The target is a glutaredoxin domain-containing protein from Micromonas.

Target sequence: MAAASQLSSSIRVSPTRVALRSTAVKRVAAKAPVRGLVRAEAAPEFAGLGPEMKTAVDKFLGDNKIVVFMKGNKDQPRCGFSNTVVQIFKSMDVPFETVDILQDEGLRAGMKIYSQWPTFPQVYIDGEFYGGCDICIDGYKDGSLVEAVEAAMAS

Starting binder sequence: SMEELKKIHNQLLMIMIMIYDILKEGKLSPEEYERLEELQNMVFDMADRVYKEMQRERKREKRQ

Co-folded model of the target and the binder:
């Protein structure tokens, strides 16, 4: 509800079940770029990422230099992989945002599509997908993650 | 000091990464996996305690 309101106010053409001023409401459900939009029972791969969610995610990633989509939150990670990533950024002592995908199954499914990555955590730096836990560990060990973070903080 | 706290936190993080690597290999029995996850959780708790001290130290430095 709140996310749909933000999208409606932000882009004016938010095509939901709400009375859309345009006639695109059916086309949103049948948009061609997504393979085979299923009108009956939303298939899991299509249920999680609509245009409103994509727009909200794009804005959130643009507004925050470092974002971690994860199981749990920064203070109470719910899996070891997510906790390891959180500790990496805590060790760097930089501001970062966490988003708990366990609180929103639609967001969880949508982020798999958005990133083209099937698991969590998912790390975004300067609005671009960096990787999951393995990639962050490798980047931390070789210094490339620190460099990417420093570049993002400087911009 | 902040430098010392960051060093301690990084050392705990290295231990967490070693545990992560072992768990990822998938060669453990369910019992071994559970015990190692318990150990990892203990290390996480220690790291978070150090992080809280880092936050207190940052607040102290900002007051100056």
């Amino acid at each position: 509800m709140a996310a749909a309101s933000q999208l409606s106010s932000s882009i004016r053409v938010s095509p939901t079940r709400v009375a859309l001023r345009s006639t695109a409401v059916k086309r949103v459900a049948a948009k061609a770029p997504v393979r085979g939009l299923v009108r009956a029972e939303a298939a899991p791969e299509f249920a999680g990422l609509g245009p409103e969610m994509k727009t909200a995610v794009d804005k959130f990633l643009g507004d925050n230099k470092i974002v971690v989509f994860m199981k749990g939150n920064k203070d109470q990670p719910r899996c070891g992989f997510s906790n390891t990533v959180v500790q990496i950024f805590k060790s760097m002592d930089v501001p970062f945002e966490t988003v708990d995908i366990l609180q929103d199954e639609g967001l969880r499914a949508g982020m798999k599509i958005y990133s083209q990555w099937p698991t969590f955590p998912q790390v975004y730096i300067d609005g671009e997908f960096y990787g999951g836990c393995d990639i962050c560990i490798d980047g931390y060990k070789d210094g490339s993650l620190v460099e990417a973070v420093e570049a993002a903080m400087a911009s | 000091s902040m430098e010392e706290l960051k060093k301690i936190h990084n050392q705990l993080l290295m231990i967490m990464i070693m545990i992560y690597d072992i768990l990822k290999e998938g060669k453990l029995s369910p019992e071994e996996y559970e015990r190692l996850e318990e150990l990892q959780n203990m290390v996480f708790d220690m790291a978070d305690r150090v992080y809280k001290e880092m936050q207190r130290e940052r607040k102290r430095e900002k007051r100056q």

All structures and outcomes here are what a structure prediction model expects, rather than measurements, and real binding may differ.

## Step 1

Q: What does p.Met16Leu do in the binder's first helix?

A: It ranks better and becomes the baseline. Both side chains rest against the target's Gln87, so the contacts do not explain the gain. Leucine is less flexible and may be easier to hold in place.

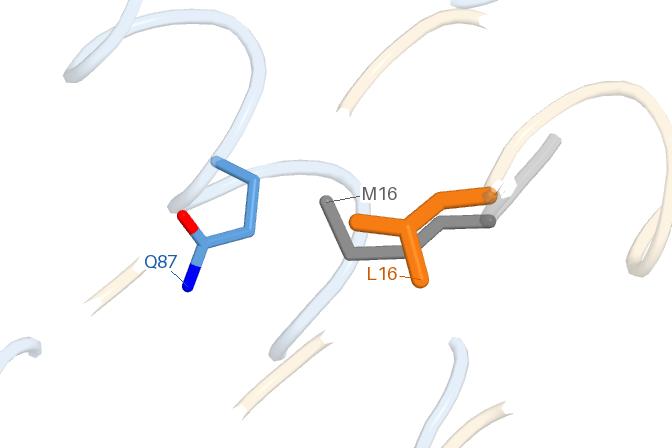
p.Met16Leu beside Gln87, with the old side chain gray, the new one orange and target residues blue. Here and below, any dashes link polar atoms that lie close in one sampled model; some don't hold up in repeat predictions, and the text doesn't count them.

## Step 2

Q: How does p.Arg35Glu fare in the second helix?

A: It is predicted to be tolerated, without gain, so the baseline stays. Neither residue touches the target steadily, which probably explains why reversing the charge matters little.

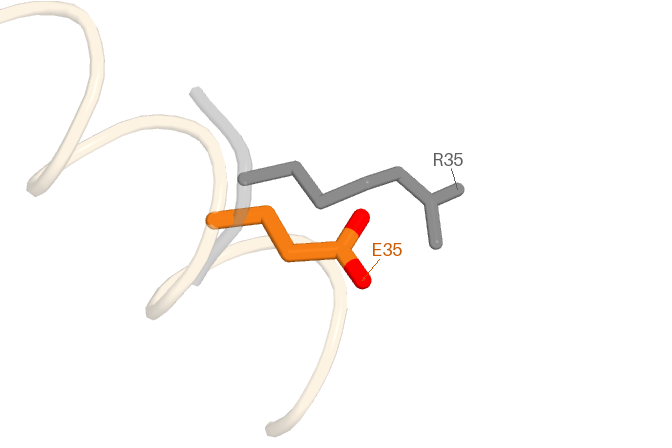
p.Arg35Glu, with no target residue near enough to show.

## Step 3

Q: What follows from p.Lys6Glu + p.Asp21Lys, both in the first helix?

A: The design ranks far worse and is dropped. Lys6 forms a salt bridge with the target's Asp93, and Asp21 with its Lys141. After the replacements, the binder cannot be placed reliably. Both could bring like charges together, but their effects cannot be separated.

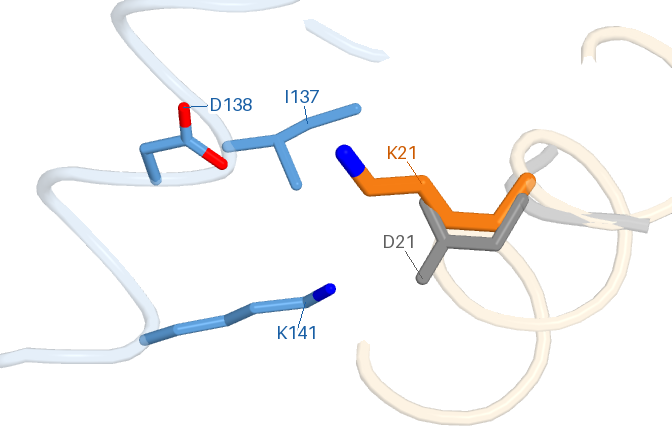
p.Asp21Lys overlaid on the earlier pose, near target Ile137, Asp138 and Lys141.

## Step 4

Q: What about p.Gln40Tyr in the second helix?

A: This is predicted to be very damaging and is not kept. Gln40 has no lasting contact, whereas tyrosine hydrogen-bonds to the target's Gly80 and Thr84 and meets its Asn83. However, the binder's Phe44 loses Gly80, and its Lys6 loses Asp93. The two rings, one helical turn apart, may compete for space.

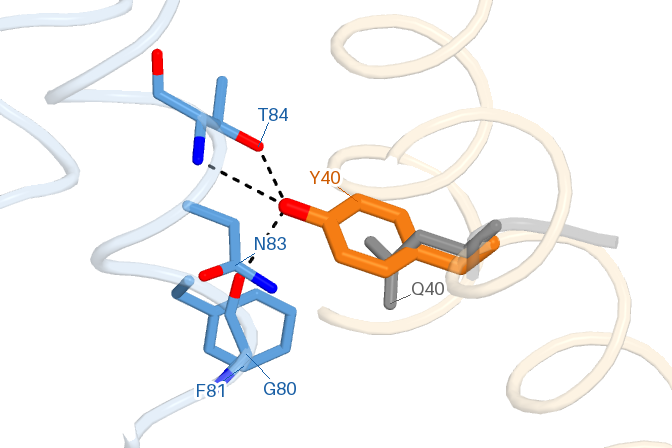
p.Gln40Tyr with target Gly80, Phe81, Asn83 and Thr84.

## Step 5

Q: How does the second helix respond to p.Asp48Gln?

A: The variant ranks far worse, leaving the baseline in place. Asp48 hydrogen-bonds to the target's Gln87 and forms a salt bridge with its Lys90. Glutamine hydrogen-bonds to both and to the target's Asp75 backbone, but carries no charge. Losing the salt bridge may be costly in this setting.

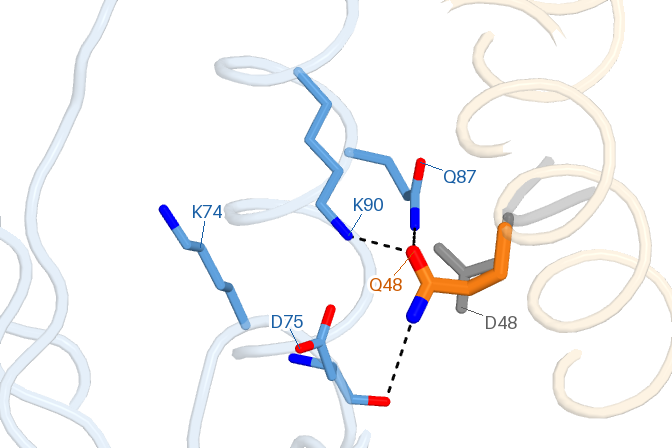
p.Asp48Gln with target Lys74, Asp75, Gln87 and Lys90.

## Step 6

Q: What comes of p.Lys6Phe + p.Tyr51Asp, one in each helix?

A: The pair is predicted to be strongly damaging and is discarded. Phe6 still touches the target's Asp93 but cannot pair with its charge, and the binder's Met54 loses that residue. Asp51 gains a salt bridge to the target's Lys90 while giving up the ring that lay against it. Either change could be responsible.

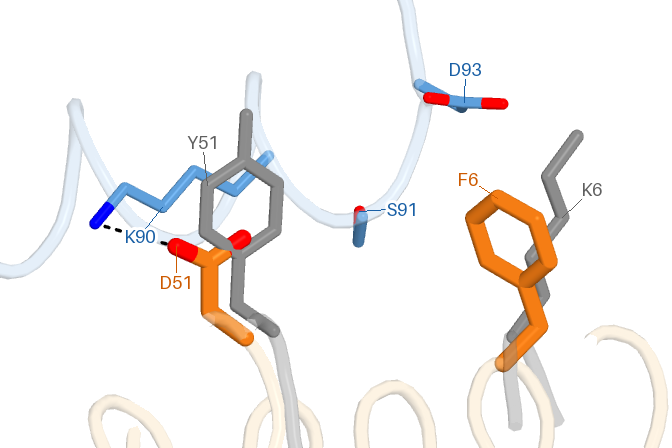
p.Lys6Phe + p.Tyr51Asp with target Lys90, Ser91 and Asp93.

## Step 7

Q: What is the effect of p.Ala47Gly in the second helix?

A: It ranks far worse and is set aside. Both residues only graze the target's Gln87, though the binder's His9 stops packing there and its Lys6 loses the target's Asp93. The contacts offer no clear cause; glycine may loosen the helix at this point.

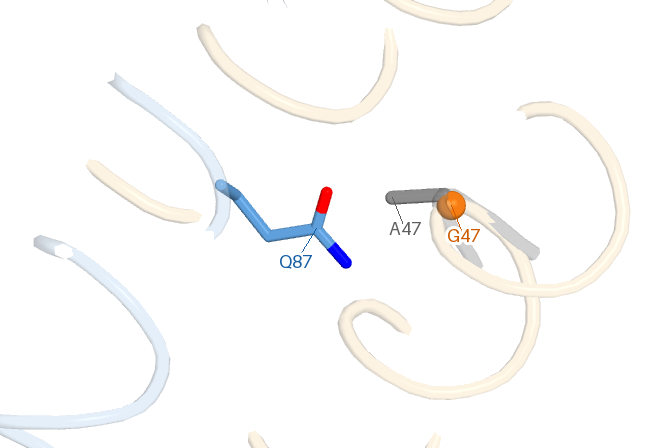
p.Ala47Gly beside target Gln87.

## Step 8

Q: And p.Lys24Val + p.Ala47Arg, one in each helix?

A: Together they are predicted to be very damaging, so neither stays. Position 24 trades a salt bridge with the target's Asp134 for nonpolar contact with its Phe81. Arg47 hydrogen-bonds to the target's Gln87 and Ser91, while the binder's His9 loses its own bond to Gln87. Arginine may crowd this spot, though the lost salt bridge could also matter.

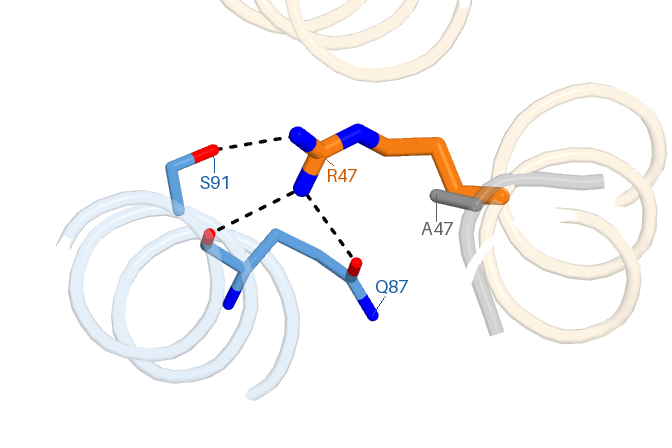
p.Ala47Arg with target Gln87 and Ser91.

## Step 9

Q: What happens with p.Gln40Tyr + p.Phe44Gly in the second helix?

A: The pair is predicted to be advantageous and becomes the baseline. Tyr40 lies against the target's Gly80 and Phe81, hydrogen-bonding to the Gly80 backbone and Thr84. Position 44 gives up its ring's contacts with Gly80, Asn83, Thr84 and Gln87, and its backbone now bonds to the target's Asn83.

Since tyrosine alone ranks far worse, removing Phe44 probably gives it room and lets the helix settle closer. The binder's Lys6 loses the target's Asp93 here too, so that loss alone is unlikely to explain the earlier setbacks.

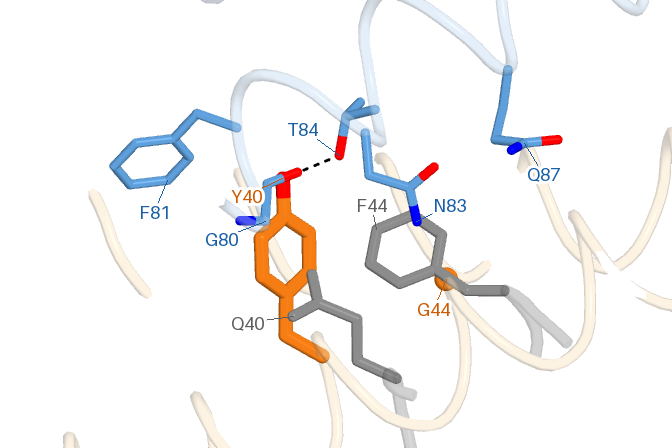
p.Gln40Tyr + p.Phe44Gly with target Gly80, Phe81, Asn83, Thr84 and Gln87.

## Step 10

Q: Where does p.Asp21Asn + p.Arg58Gly, one in each helix, leave the design?

A: It ranks worse, and the baseline holds. Two salt bridges disappear: position 21 now only brushes the target's Lys141, and position 58 lets go of its Asp93. Either lost charge pair could account for the decline.

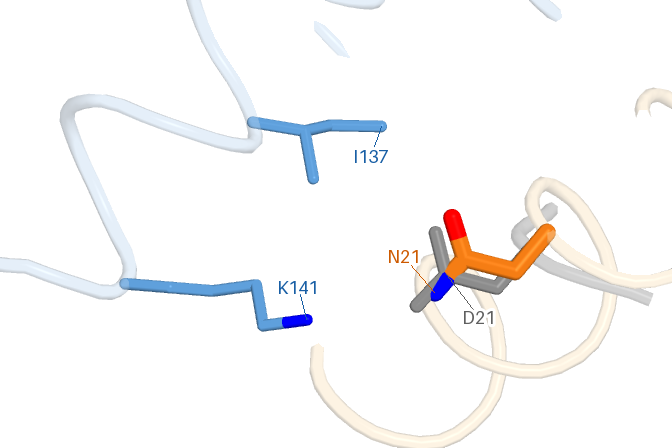
p.Asp21Asn near target Ile137 and Lys141.

## Step 11

Q: How does p.Tyr20Met + p.Tyr51Asp fare across the two helices?

A: Heavy damage is predicted, and the pair is dropped. Tyr20 covers the target's Phe81, Cys133, Asp134 and Ile137 and bonds to the Asp134 backbone. Methionine reaches only Phe81 and Thr84, and the binder shifts. Asp51 again pairs with the target's Lys90. Losing either ring may contribute.

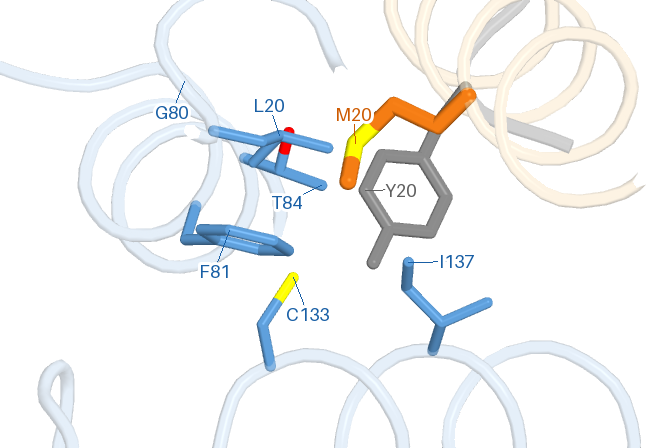
p.Tyr20Met, with the old binder overlaid on the new pose, near target Phe81, Thr84, Cys133 and Ile137.

## Step 12

Q: What does p.Arg58Lys do near the end of the second helix?

A: The ranking is essentially unchanged, and Arg58 stays. Lysine preserves the salt bridge with the target's Asp93, suggesting that either positive side chain serves.

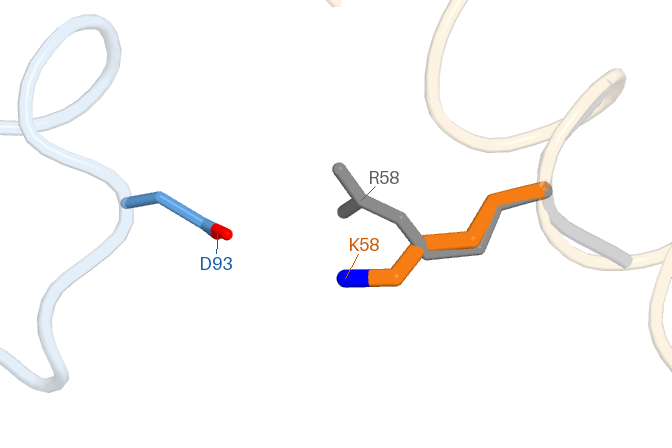
p.Arg58Lys beside target Asp93, with the old binder overlaid on the new pose.

## Step 13

Q: What about p.Asp48Tyr in the second helix?

A: It ranks far worse and is not adopted. Tyrosine reaches the target's loop at Asp75 and Pro77, abandoning aspartate's links to Gln87 and Lys90. Those polar links appear more useful than the new ring contacts.

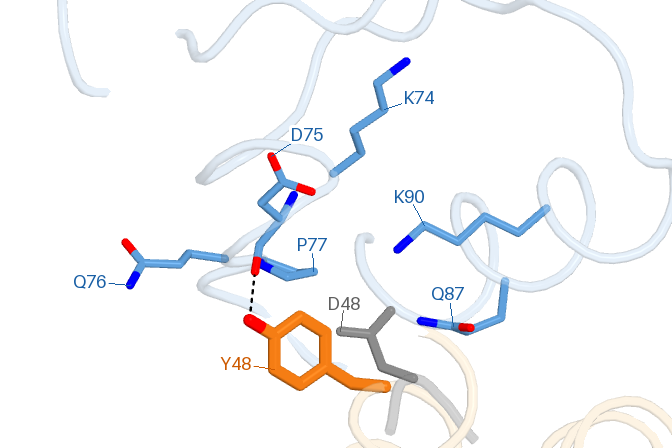
p.Asp48Tyr with target Asp75, Pro77, Gln87 and Lys90.

## Step 14

Q: What results from p.Asp48Gln + p.Lys52Glu in the same helix?

A: The pair is predicted to be tolerated but does not displace the baseline. Gln48 hydrogen-bonds to the target's Gln87 and Lys90, while position 52 loses its bond to the target's Asp75 backbone. The salt bridge at 48 thus seems dispensable here. The contrast with step 5 could stem from Glu52 or from the baseline's Tyr40 and Gly44.

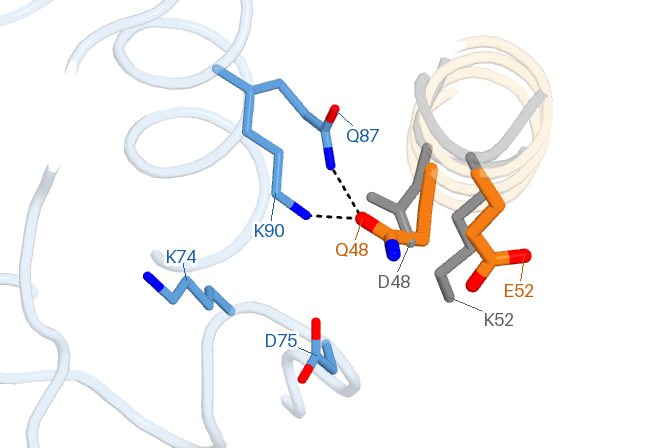
p.Asp48Gln + p.Lys52Glu with target Lys74, Asp75, Gln87 and Lys90.

## Step 15

Q: How does p.Tyr40Trp rank in the second helix?

A: It ranks worse, so tyrosine remains. Tryptophan keeps the packing against the target's Gly80 and Phe81 and the hydrogen bond to its Thr84, but loses the Gly80 backbone bond. The binder's Tyr20 also loses its bond to the target's Asp134. The larger ring probably fits less precisely.

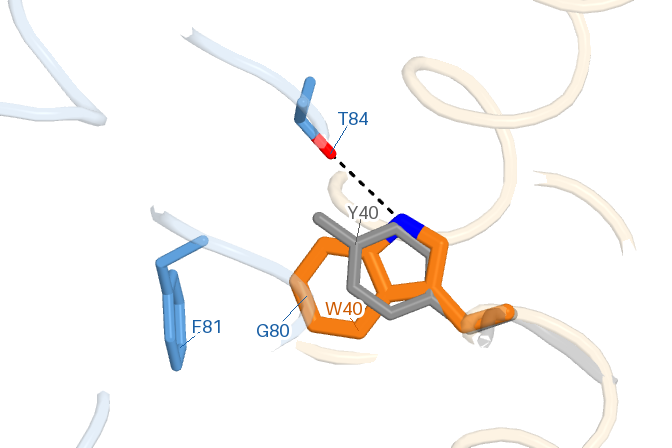
p.Tyr40Trp with target Gly80, Phe81 and Thr84, the old binder overlaid on the new pose.

## Step 16

Q: What follows from p.Leu13Tyr + p.Asp45Asn, one in each helix?

A: They are predicted to be severely damaging and are discarded. Leu13 nestles among the target's Gln87, Ile88 and Tyr140, whereas Asp45 hardly reaches its Asn83. The variant has no dependable pose. Excess bulk at 13 is a plausible cause, though it is not tested alone.

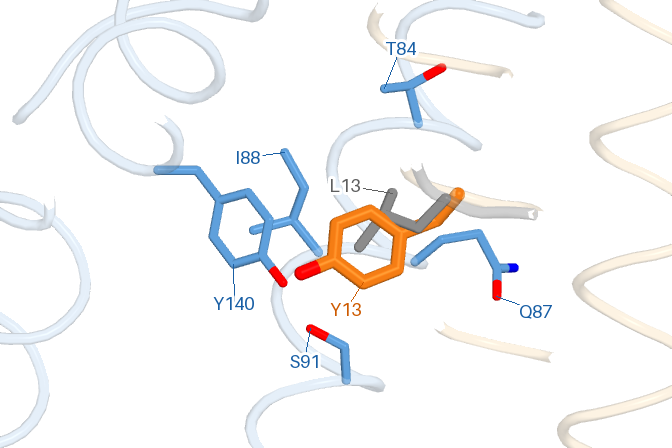
p.Leu13Tyr overlaid on the earlier pose, near target Gln87, Ile88 and Tyr140.

## Step 17

Q: What does p.Leu13Lys + p.Asp21Glu do in the first helix?

A: This design ranks worse, and the baseline stands. Lys13 keeps leucine's partners and adds hydrogen bonds to the target's Ser91 and Tyr140. Glu21 retains the salt bridge with the target's Lys141. A charge in the partly nonpolar site at 13 may be costly, though the longer acid at 21 could contribute.

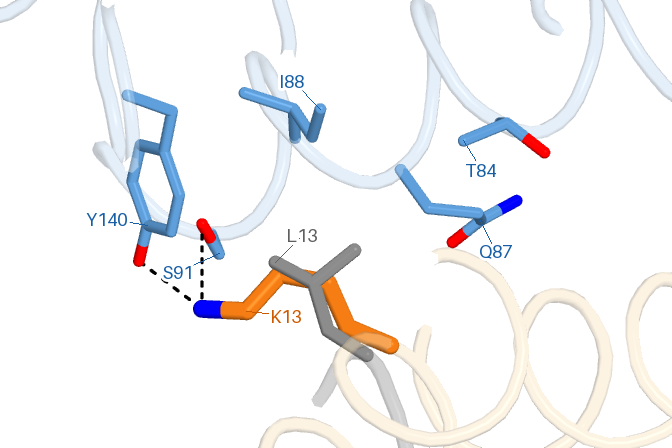
p.Leu13Lys with target Gln87, Ile88, Ser91 and Tyr140.

## The resulting design

The best design carries p.Met16Leu + p.Gln40Tyr + p.Phe44Gly. It ranks far better than the start, and its interface is predicted with confidence.

Final binder sequence: SMEELKKIHNQLLMILIMIYDILKEGKLSPEEYERLEELYNMVGDMADRVYKEMQRERKREKRQ

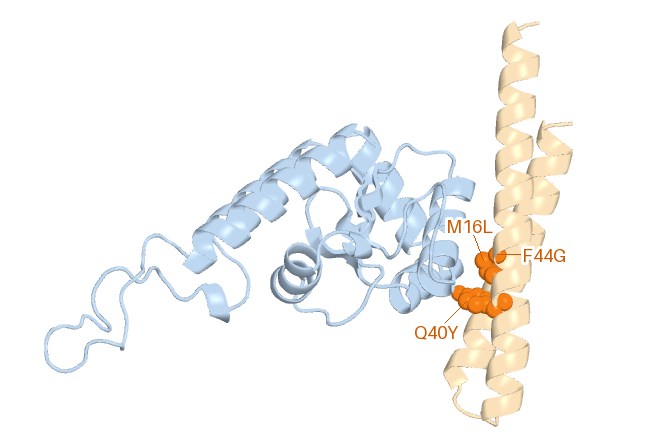
The final complex, with the target pale blue, the binder pale orange and side chains that differ from the start as orange spheres.

## What the target wants

On the binder's first helix, the predictions favor nonpolar Leu13 and Ile17 against the target's Ile88, Ile137 and Tyr140, with Tyr20 covering the patch around its Phe81 and Cys133. Leucine is preferred to methionine at 16. On the second helix, they favor Tyr40 at the target's Gly80, Phe81 and Thr84, provided Gly44 accompanies it.

Polar partners complete the modelled interface. The binder's His9 and Asp48 bond to the target's Gln87, with Ala47 alongside, and binder Asp48 and Tyr51 meet target Lys90. An acid at 21 faces the target's Lys141, and arginine or lysine at 58 faces its Asp93.

The predictions argue against pairing Tyr40 with Phe44, and against tryptophan at 40, glycine at 47 or tyrosine at 48. Less certainly, since these come only in pairs, they discourage bulk or charge at 13, arginine at 47, losing the acid at 21 and removing the rings at 20 or 51. New hydrogen bonds alone do not ensure a better ranking.